Biochemist: The target is the ribonuclease VapC from the Terrabacteria group: MTSADSDPCLLDTSAAIAFVVGDHEHHSRTVEALRDRERGLSGHAAFETFSVLTRLPTPARLTPKTAARILATNFPHTRFLTAEGAAALLGSMAARGLAGGAVYNALVGAVALEHQLPLVTRDLRALGTYRRLGVSVELLS

The starting minibinder is: SSEKKIAEKLFKEIQKLFKKYQRLYKASGGKKNPEAKKLMKKIKRKFAKFQEIRGNPDNPFEVLILFNQLLILFDKLEQALQ

Predicted starting complex, target first:
């Protein structure tokens, strides 16, 4: 990773999986887009990425030890909500029109908003939630 | 630079793991296991490329990508040998 002039970003699970998994359909594009970025996982996305990597179909499945090492090495700038930020987000869900699976996208987006960092995603379905929160989103194709 | 130090740490880590998994492969009768044999062949090719780029420390991002690929292959080899 380069420590050149800052272009820091947070990733959601969709971008993180594409970055880490070499056989992923979009791996090459994701790696190229992020090669010069300071990378971190955005809150809940860190746990979701770990879960996904350890639940992949055999033979792609990673052990927990290997998944942890890969996440630490590739995403050293991972960020989380404060307890107060998490409680405030939860209390605002109804007013924001957020329900169901969108809750987890809200957890991810809120981290990027709290830290004033762009959120890199490949997930078109999550855009609505990120936009409702006012997150600066970078969509990878 | 800090990028060169990080890359050198990754090179050293992979060299240590390569030696570890070569020993494990041999001790576990890996030559008799078609999946393990296939994985070890891939590991040797990737490791050779990793060693080749060590002489050019100006590409720390490629080092990271090869590190990930090798670490995943070592993980698969260990699982195949169990």
């Amino acid at each position: 990773m380069t420590s050149a002039d800052s272009d820091p970003c947070l990733l959601d699970t969709s971008a993180a999986i594409a970055f880490v998994v070499g056989d992923h359909e979009h791996h090459s594009r994701t790696v190229e887009a992020l090669r010069d970025r300071e990378r971190g996982l955005s809150g809940h996305a860190a746990f979701e990425t770990f879960s996904v990597l350890t639940r992949l179909p055999t033979p792609a499945r990673l052990t927990p030890k290997t998944a942890a090492r890969i996440l630490a090495t590739n995403f050293p700038h991972t960020r989380f909500l404060t307890a107060e930020g998490a409680a405030a987000l939860l209390g605002s869900m109804a007013a924001r029109g957020l329900a169901g699976g969108a809750v987890y996208n809200a957890l991810v987006g809120a981290v990027a908003l709290e830290h004033q960092l762009p959120l890199v995603t490949r997930d078109l379905r999550a855009l609505g939630t990120y936009r409702r929160l006012g997150v600066s989103v970078e969509l990878l194709s | 630079s800090s990028e060169k130090k990080i890359a050198e740490k990754l090179f050293k880590e992979i060299q240590k793991l390569f030696k570890k998994y070569q020993r494990l492969y041999k001790a576990s009768g890996g030559k008799k296991n078609p999946e393990a044999k296939k994985l070890m062949k891939k590991i040797k090719r990737k490791f050779a490329k990793f060693q080749e780029i060590r002489g050019n420390p100006d590409n720390p991002f490629e080092v990271l990508i090869l590190f990930n690929q090798l670490l995943i292959l070592f993980d698969k080899l260990e699982q195949a040998l169990q």

Structural biologist: Every structure and outcome here comes from prediction, with nothing measured at the bench.

Biochemist: What happens in the first trial, with E13N and F61H in the binder?

Structural biologist: Predicted binding is much weaker. The binder's Phe61, on helix 3, rests against target Phe19, Val31 and Arg35. Histidine keeps Arg35 and hydrogen-bonds to target Asp36, but leaves the hydrophobic pair. On helix 1, Asn13 loses Glu13's salt bridge to target Arg69. Either loss could matter.

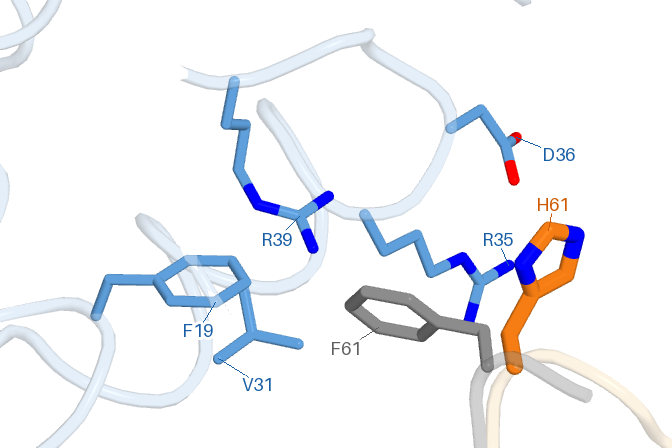
F61H beside target Phe19, Val31, Arg35 and Asp36, with the old side chain gray, the new one orange and target residues blue. The close-ups each come from a single predicted structure, whose polar contacts are dashed; some don't hold up in repeat predictions, and the text doesn't count them.

Biochemist: What about E13L with I65L?

Structural biologist: The pair is predicted to be tolerated, ranking about level, so the starting design stays. Leu65 touches target Val31 as isoleucine does. Leu13 lies against target Arg69 without a salt bridge, suggesting that charge pair is replaceable. Binder Leu71 also loses contact with target Thr66, at no apparent net cost.

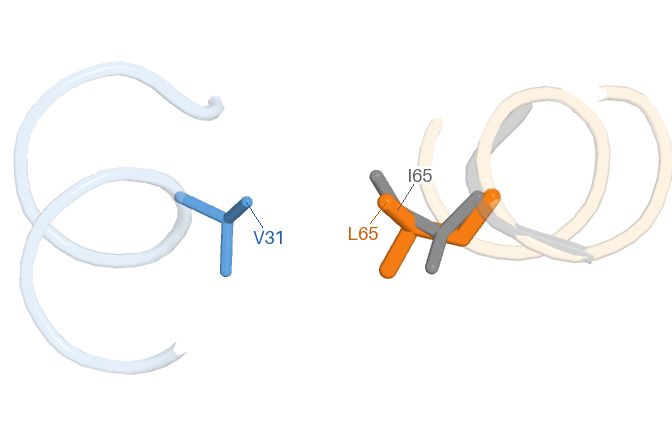
I65L next to target Val31.

Biochemist: And N68D with D75I?

Structural biologist: That comes out far behind. In the starting binder, Asn68 hydrogen-bonds to target Asn74, and Asp75 to target Thr63 and Thr66. An isoleucine side chain cannot make such bonds, and aspartate lacks asparagine's donor. That may explain it, but the variant cannot be placed reliably, so its contacts are unknown.

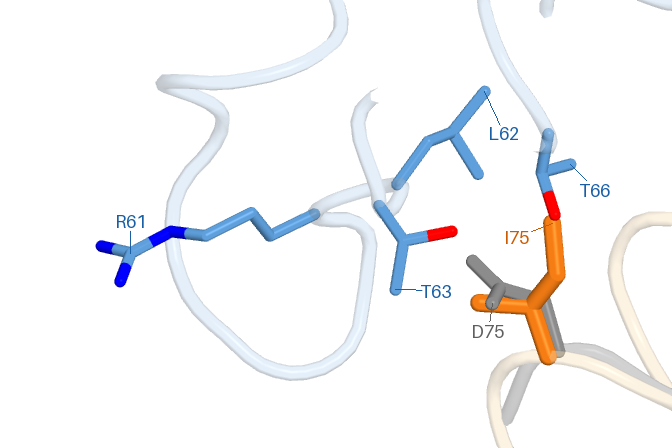
D75I laid onto the earlier design's pose, near target Thr63 and Thr66.

Biochemist: How do E13Q and F67Q fare?

Structural biologist: They rank lower. Binder Phe67 lies against target Arg69 and Thr73, whereas Gln67 finds no lasting partner, and Gln13 only grazes Arg69. Both swaps loosen the hold on that arginine, a plausible cause.

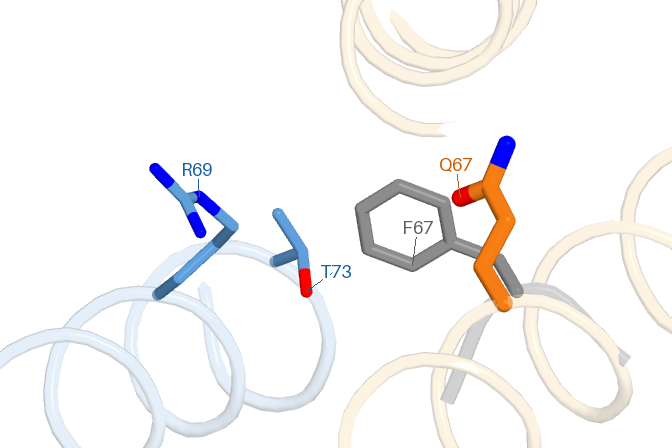
F67Q with target Arg69 and Thr73.

Biochemist: What does E13D with F61Q do?

Structural biologist: It gives a large predicted loss. Asp13 retains the salt bridge to target Arg69, which points suspicion at Gln61: it hydrogen-bonds to the backbone of target Arg35 but abandons Phe19 and Val31. Elsewhere, binder Lys20 approaches the like-charged target Lys65, and binder Gln79 loses its bond to the backbone of target Arg61.

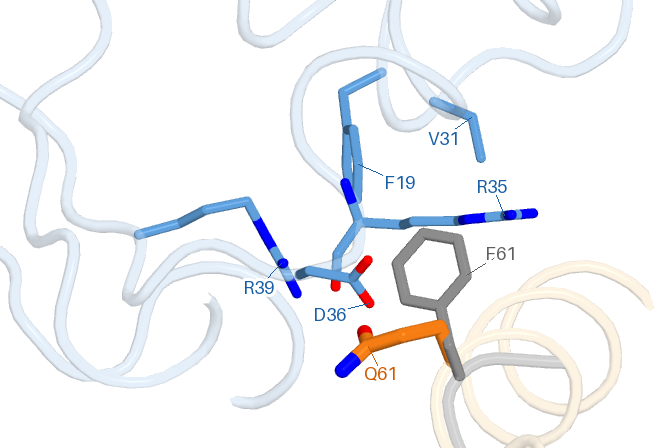
F61Q among target Phe19, Val31 and Arg35.

Biochemist: And L10E together with D75Q?

Structural biologist: Predicted binding is weaker. Glu10 meets target Thr73, which leucine only brushes, and Gln75 still hydrogen-bonds to target Thr63 and Thr66. However, binder Ile65, Leu71 and Gln79 each lose a contact, so the longer side chain at 75 may shift how helix 3 sits.

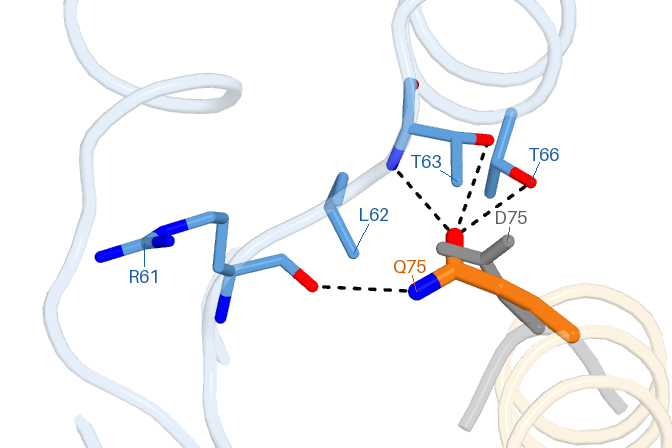
D75Q beside target Arg61, Leu62, Thr63 and Thr66.

Biochemist: How about F61W with D75S?

Structural biologist: This is predicted to be very damaging. Trp61 reaches target Val31 and Arg35 but misses Phe19, so being aromatic may not suffice. Ser75 keeps the bond to the backbone of target Thr63 but loses those to the Thr63 and Thr66 side chains, perhaps for lack of reach.

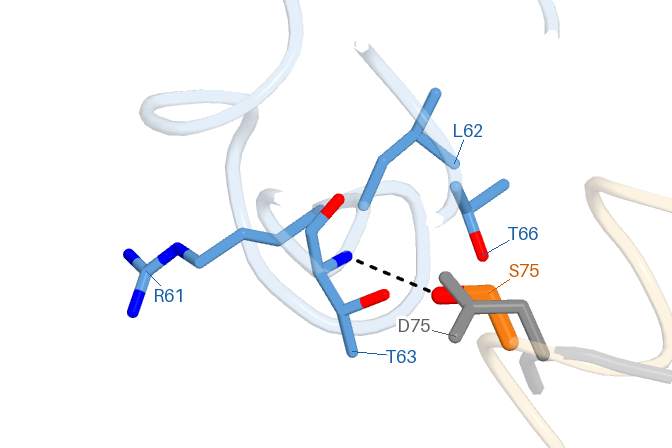
D75S near target Thr63 and Thr66.

Biochemist: What comes of S2E and N68K?

Structural biologist: The design ranks far lower. Its placement on the target is too uncertain to read contacts from. Binder Ser2 has no regular partner to lose, so I suspect Lys68, which puts a long, charged side chain where a compact amide bonds to target Asn74.

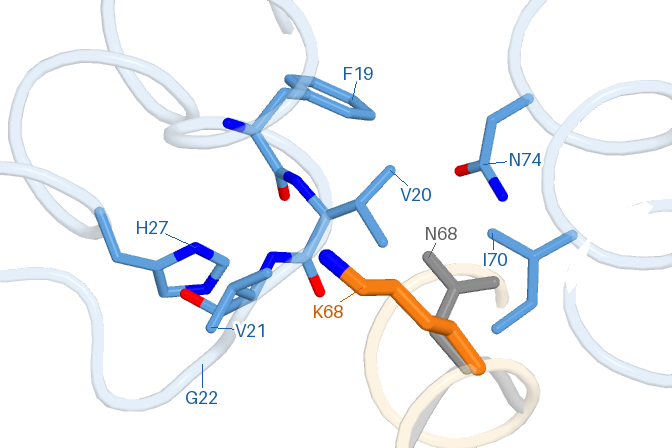
N68K laid onto the earlier design's pose, near target Phe19, Val20, Ile70 and Asn74.

Biochemist: And I65M plus F67E?

Structural biologist: They come out behind in the prediction. Met65 keeps target Val31 and adds Phe19, but Glu67 gives up the ring's contacts with target Arg69 and Thr73. Despite its charge, it forms no salt bridge there. Losing the ring probably outweighs anything methionine adds.

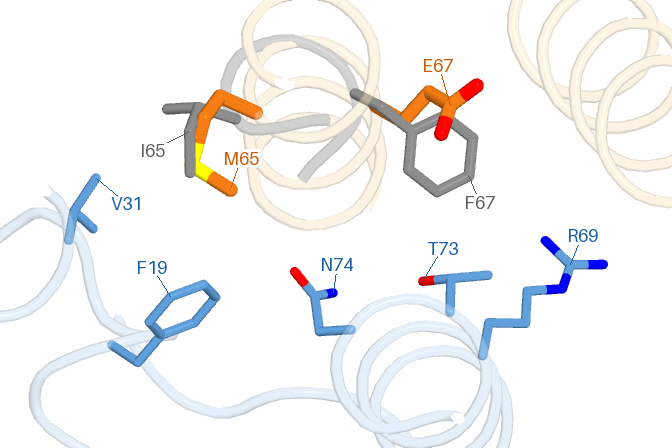
I65M and F67E with target Phe19, Val31, Arg69 and Thr73.

Biochemist: What about L10K with F67M?

Structural biologist: The predicted loss is large. Neither new side chain stays in touch with the target, whereas Phe67 and, faintly, Leu10 meet target Arg69 and Thr73. Methionine is hydrophobic but may be a poor substitute for a flat ring, and lysine may be unwelcome near arginine.

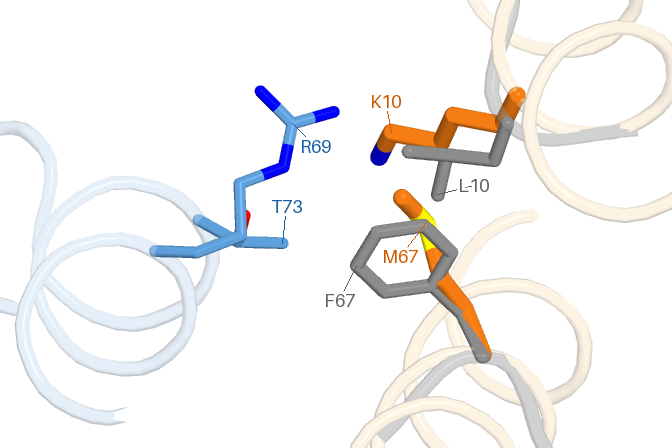
F67M and L10K beside target Arg69 and Thr73.

Biochemist: How does the trial of E13T and F61E go?

Structural biologist: It falls far behind in the prediction. Thr13 lets go of target Arg69. Glu61 still touches target Arg35, but loses Phe19 and Val31 and brings its negative charge near target Asp36, probably adding repulsion to the lost hydrophobic contact.

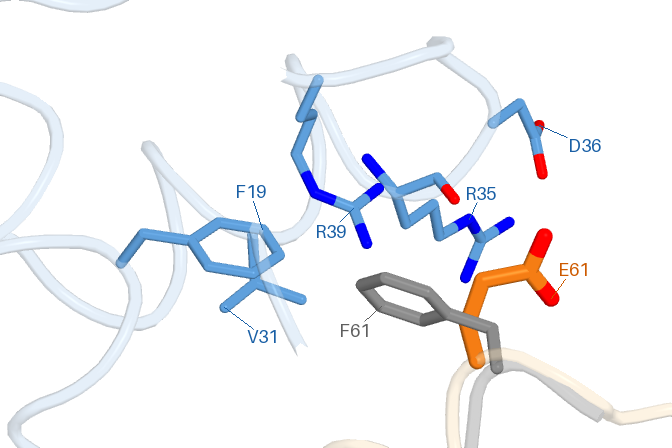
F61E among target Phe19, Val31, Arg35 and Asp36.

Biochemist: And I6F with K76R?

Structural biologist: That pair is predicted to be advantageous and is carried forward as the best design so far. On helix 1, Phe6 reaches target Thr73, where Ile6 has no consistent contact. On helix 3, Lys76 only skims target Pro59 and Ala60, while Arg76 forms a salt bridge with target Asp23. Either addition could account for the gain.

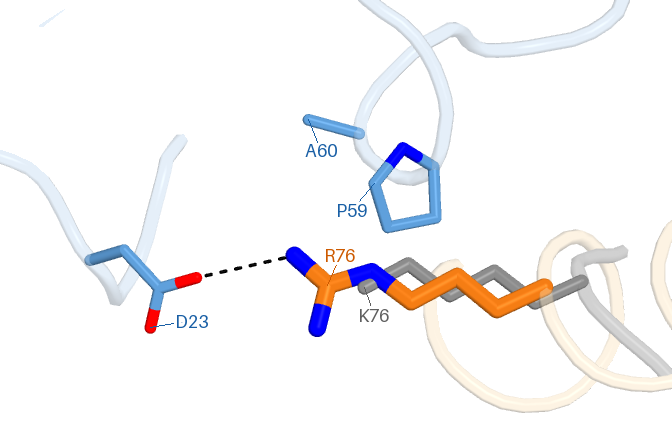
K76R with target Asp23, Pro59 and Ala60.

Biochemist: On that background, what do E13S and L71F do?

Structural biologist: They rank lower than the best design so far. Binder Leu71 now touches target Arg69 and Ile70; phenylalanine keeps both and adds Thr66. Ser13 replaces the salt bridge to Arg69 with a hydrogen bond. The lost charge or the ring's bulk might be responsible, but the contacts give no clear explanation.

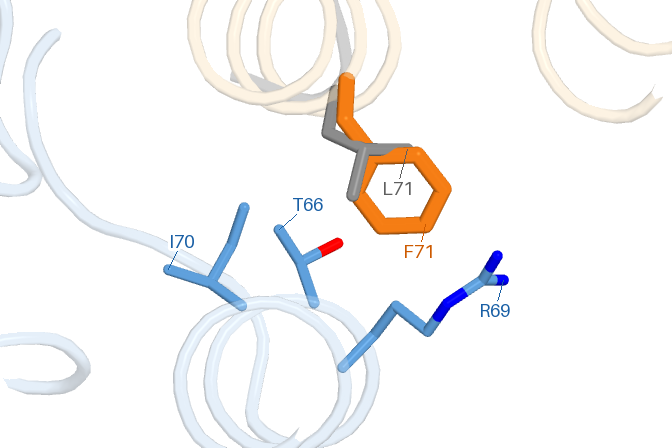
L71F against target Thr66, Arg69 and Ile70.

Biochemist: What about I72F and D75Y?

Structural biologist: Predicted binding is far weaker. Binder Ile72 sits against target Leu62 and Ile70; phenylalanine keeps Leu62 but trades Ile70 for Val20 and Val21. Tyr75 bonds to target Thr66 but loses Thr63 entirely. These larger side chains may not fit the surface that the smaller ones match.

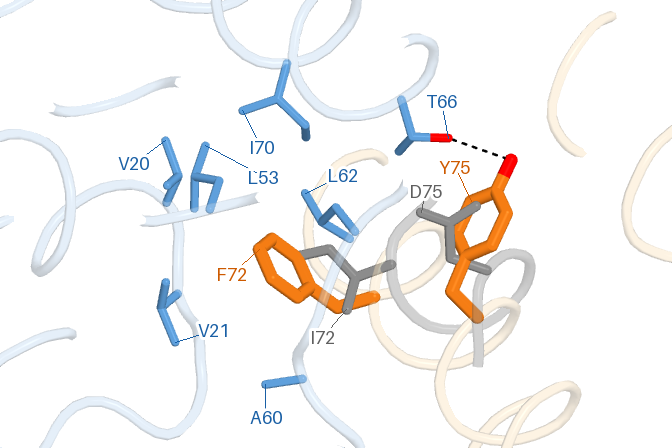
I72F and D75Y near target Val20, Val21, Leu62, Thr66 and Ile70.

Biochemist: How do P60A and L71M fare?

Structural biologist: They come out ahead in the prediction, and both join the best design so far. Met71 keeps target Arg69 and Ile70 and adds Thr66. Phe71 reaches the same residues, so any advantage of methionine may lie in its flexibility. Neither proline nor alanine at binder position 60 engages the target, though that swap could affect helix 3 itself.

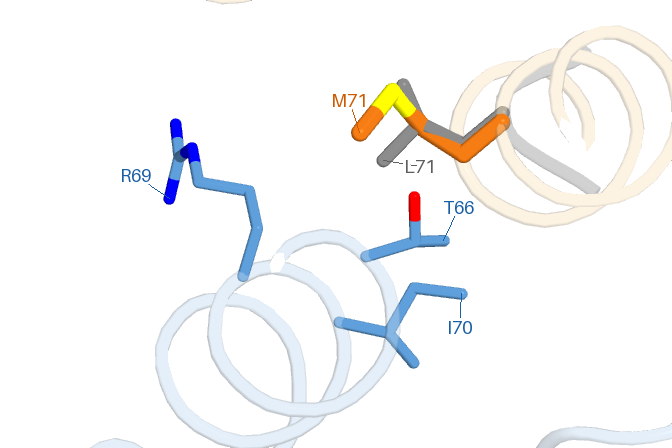
L71M against target Thr66, Arg69 and Ile70.

Biochemist: And S2T with F61D?

Structural biologist: That is a large predicted loss. Thr2, like serine, has no stable target partner. Asp61 gains a salt bridge to target Arg35, but sits near the like-charged Asp36 and forfeits Phe19 and Val31. The charge pair apparently cannot replace the ring.

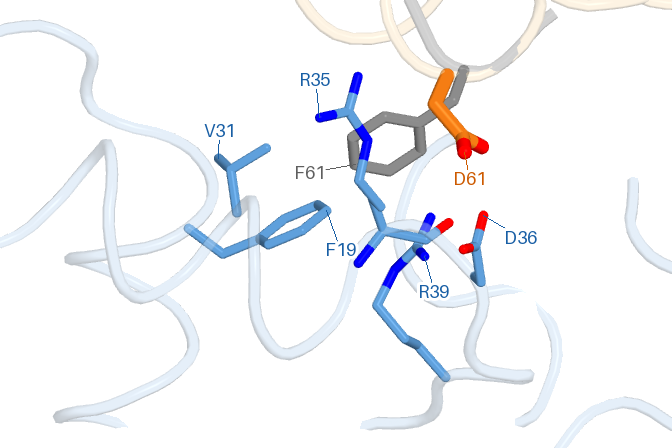
F61D among target Phe19, Val31, Arg35 and Asp36.

Biochemist: Which design is best overall?

Structural biologist: The one carrying I6F, P60A, L71M and K76R, which ranks far higher than the start and has a confidently predicted interface: SSEKKFAEKLFKEIQKLFKKYQRLYKASGGKKNPEAKKLMKKIKRKFAKFQEIRGNPDNAFEVLILFNQLMILFDRLEQALQ

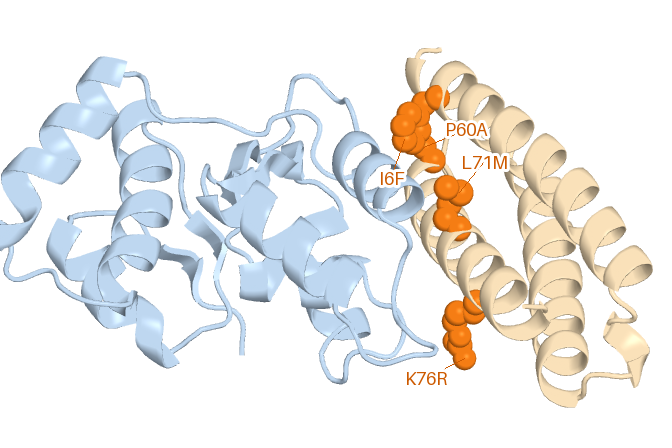
The whole final complex, with the target pale blue, the binder pale orange and side chains that differ from the start as orange spheres.

Biochemist: So what does this target want from a binder?

Structural biologist: The predictions favor an interface carried mainly by helix 3, with phenylalanine at 61 against target Phe19, Val31 and Arg35, and another at 67 against Arg69 and Thr73. They favor compact hydrogen-bonding residues too: Asn68 for target Asn74, and Asp75 for target Thr63 and Thr66. Around these go nonaromatic hydrophobic side chains: isoleucine or leucine at 65, methionine at 71 and isoleucine at 72.

On helix 1, Phe6 meets target Thr73 and Glu13 pairs with target Arg69, although leucine appears acceptable at 13. Binder Arg76 is less certain, since its salt bridge is not among the final design's contacts.

Because the swaps come in pairs, each single preference is an inference. With that caution, the predictions argue against replacing the rings at 61 and 67, putting an acid near target Asp36, introducing charge at 68, or exchanging Asp75 for something shorter, bulkier or nonpolar.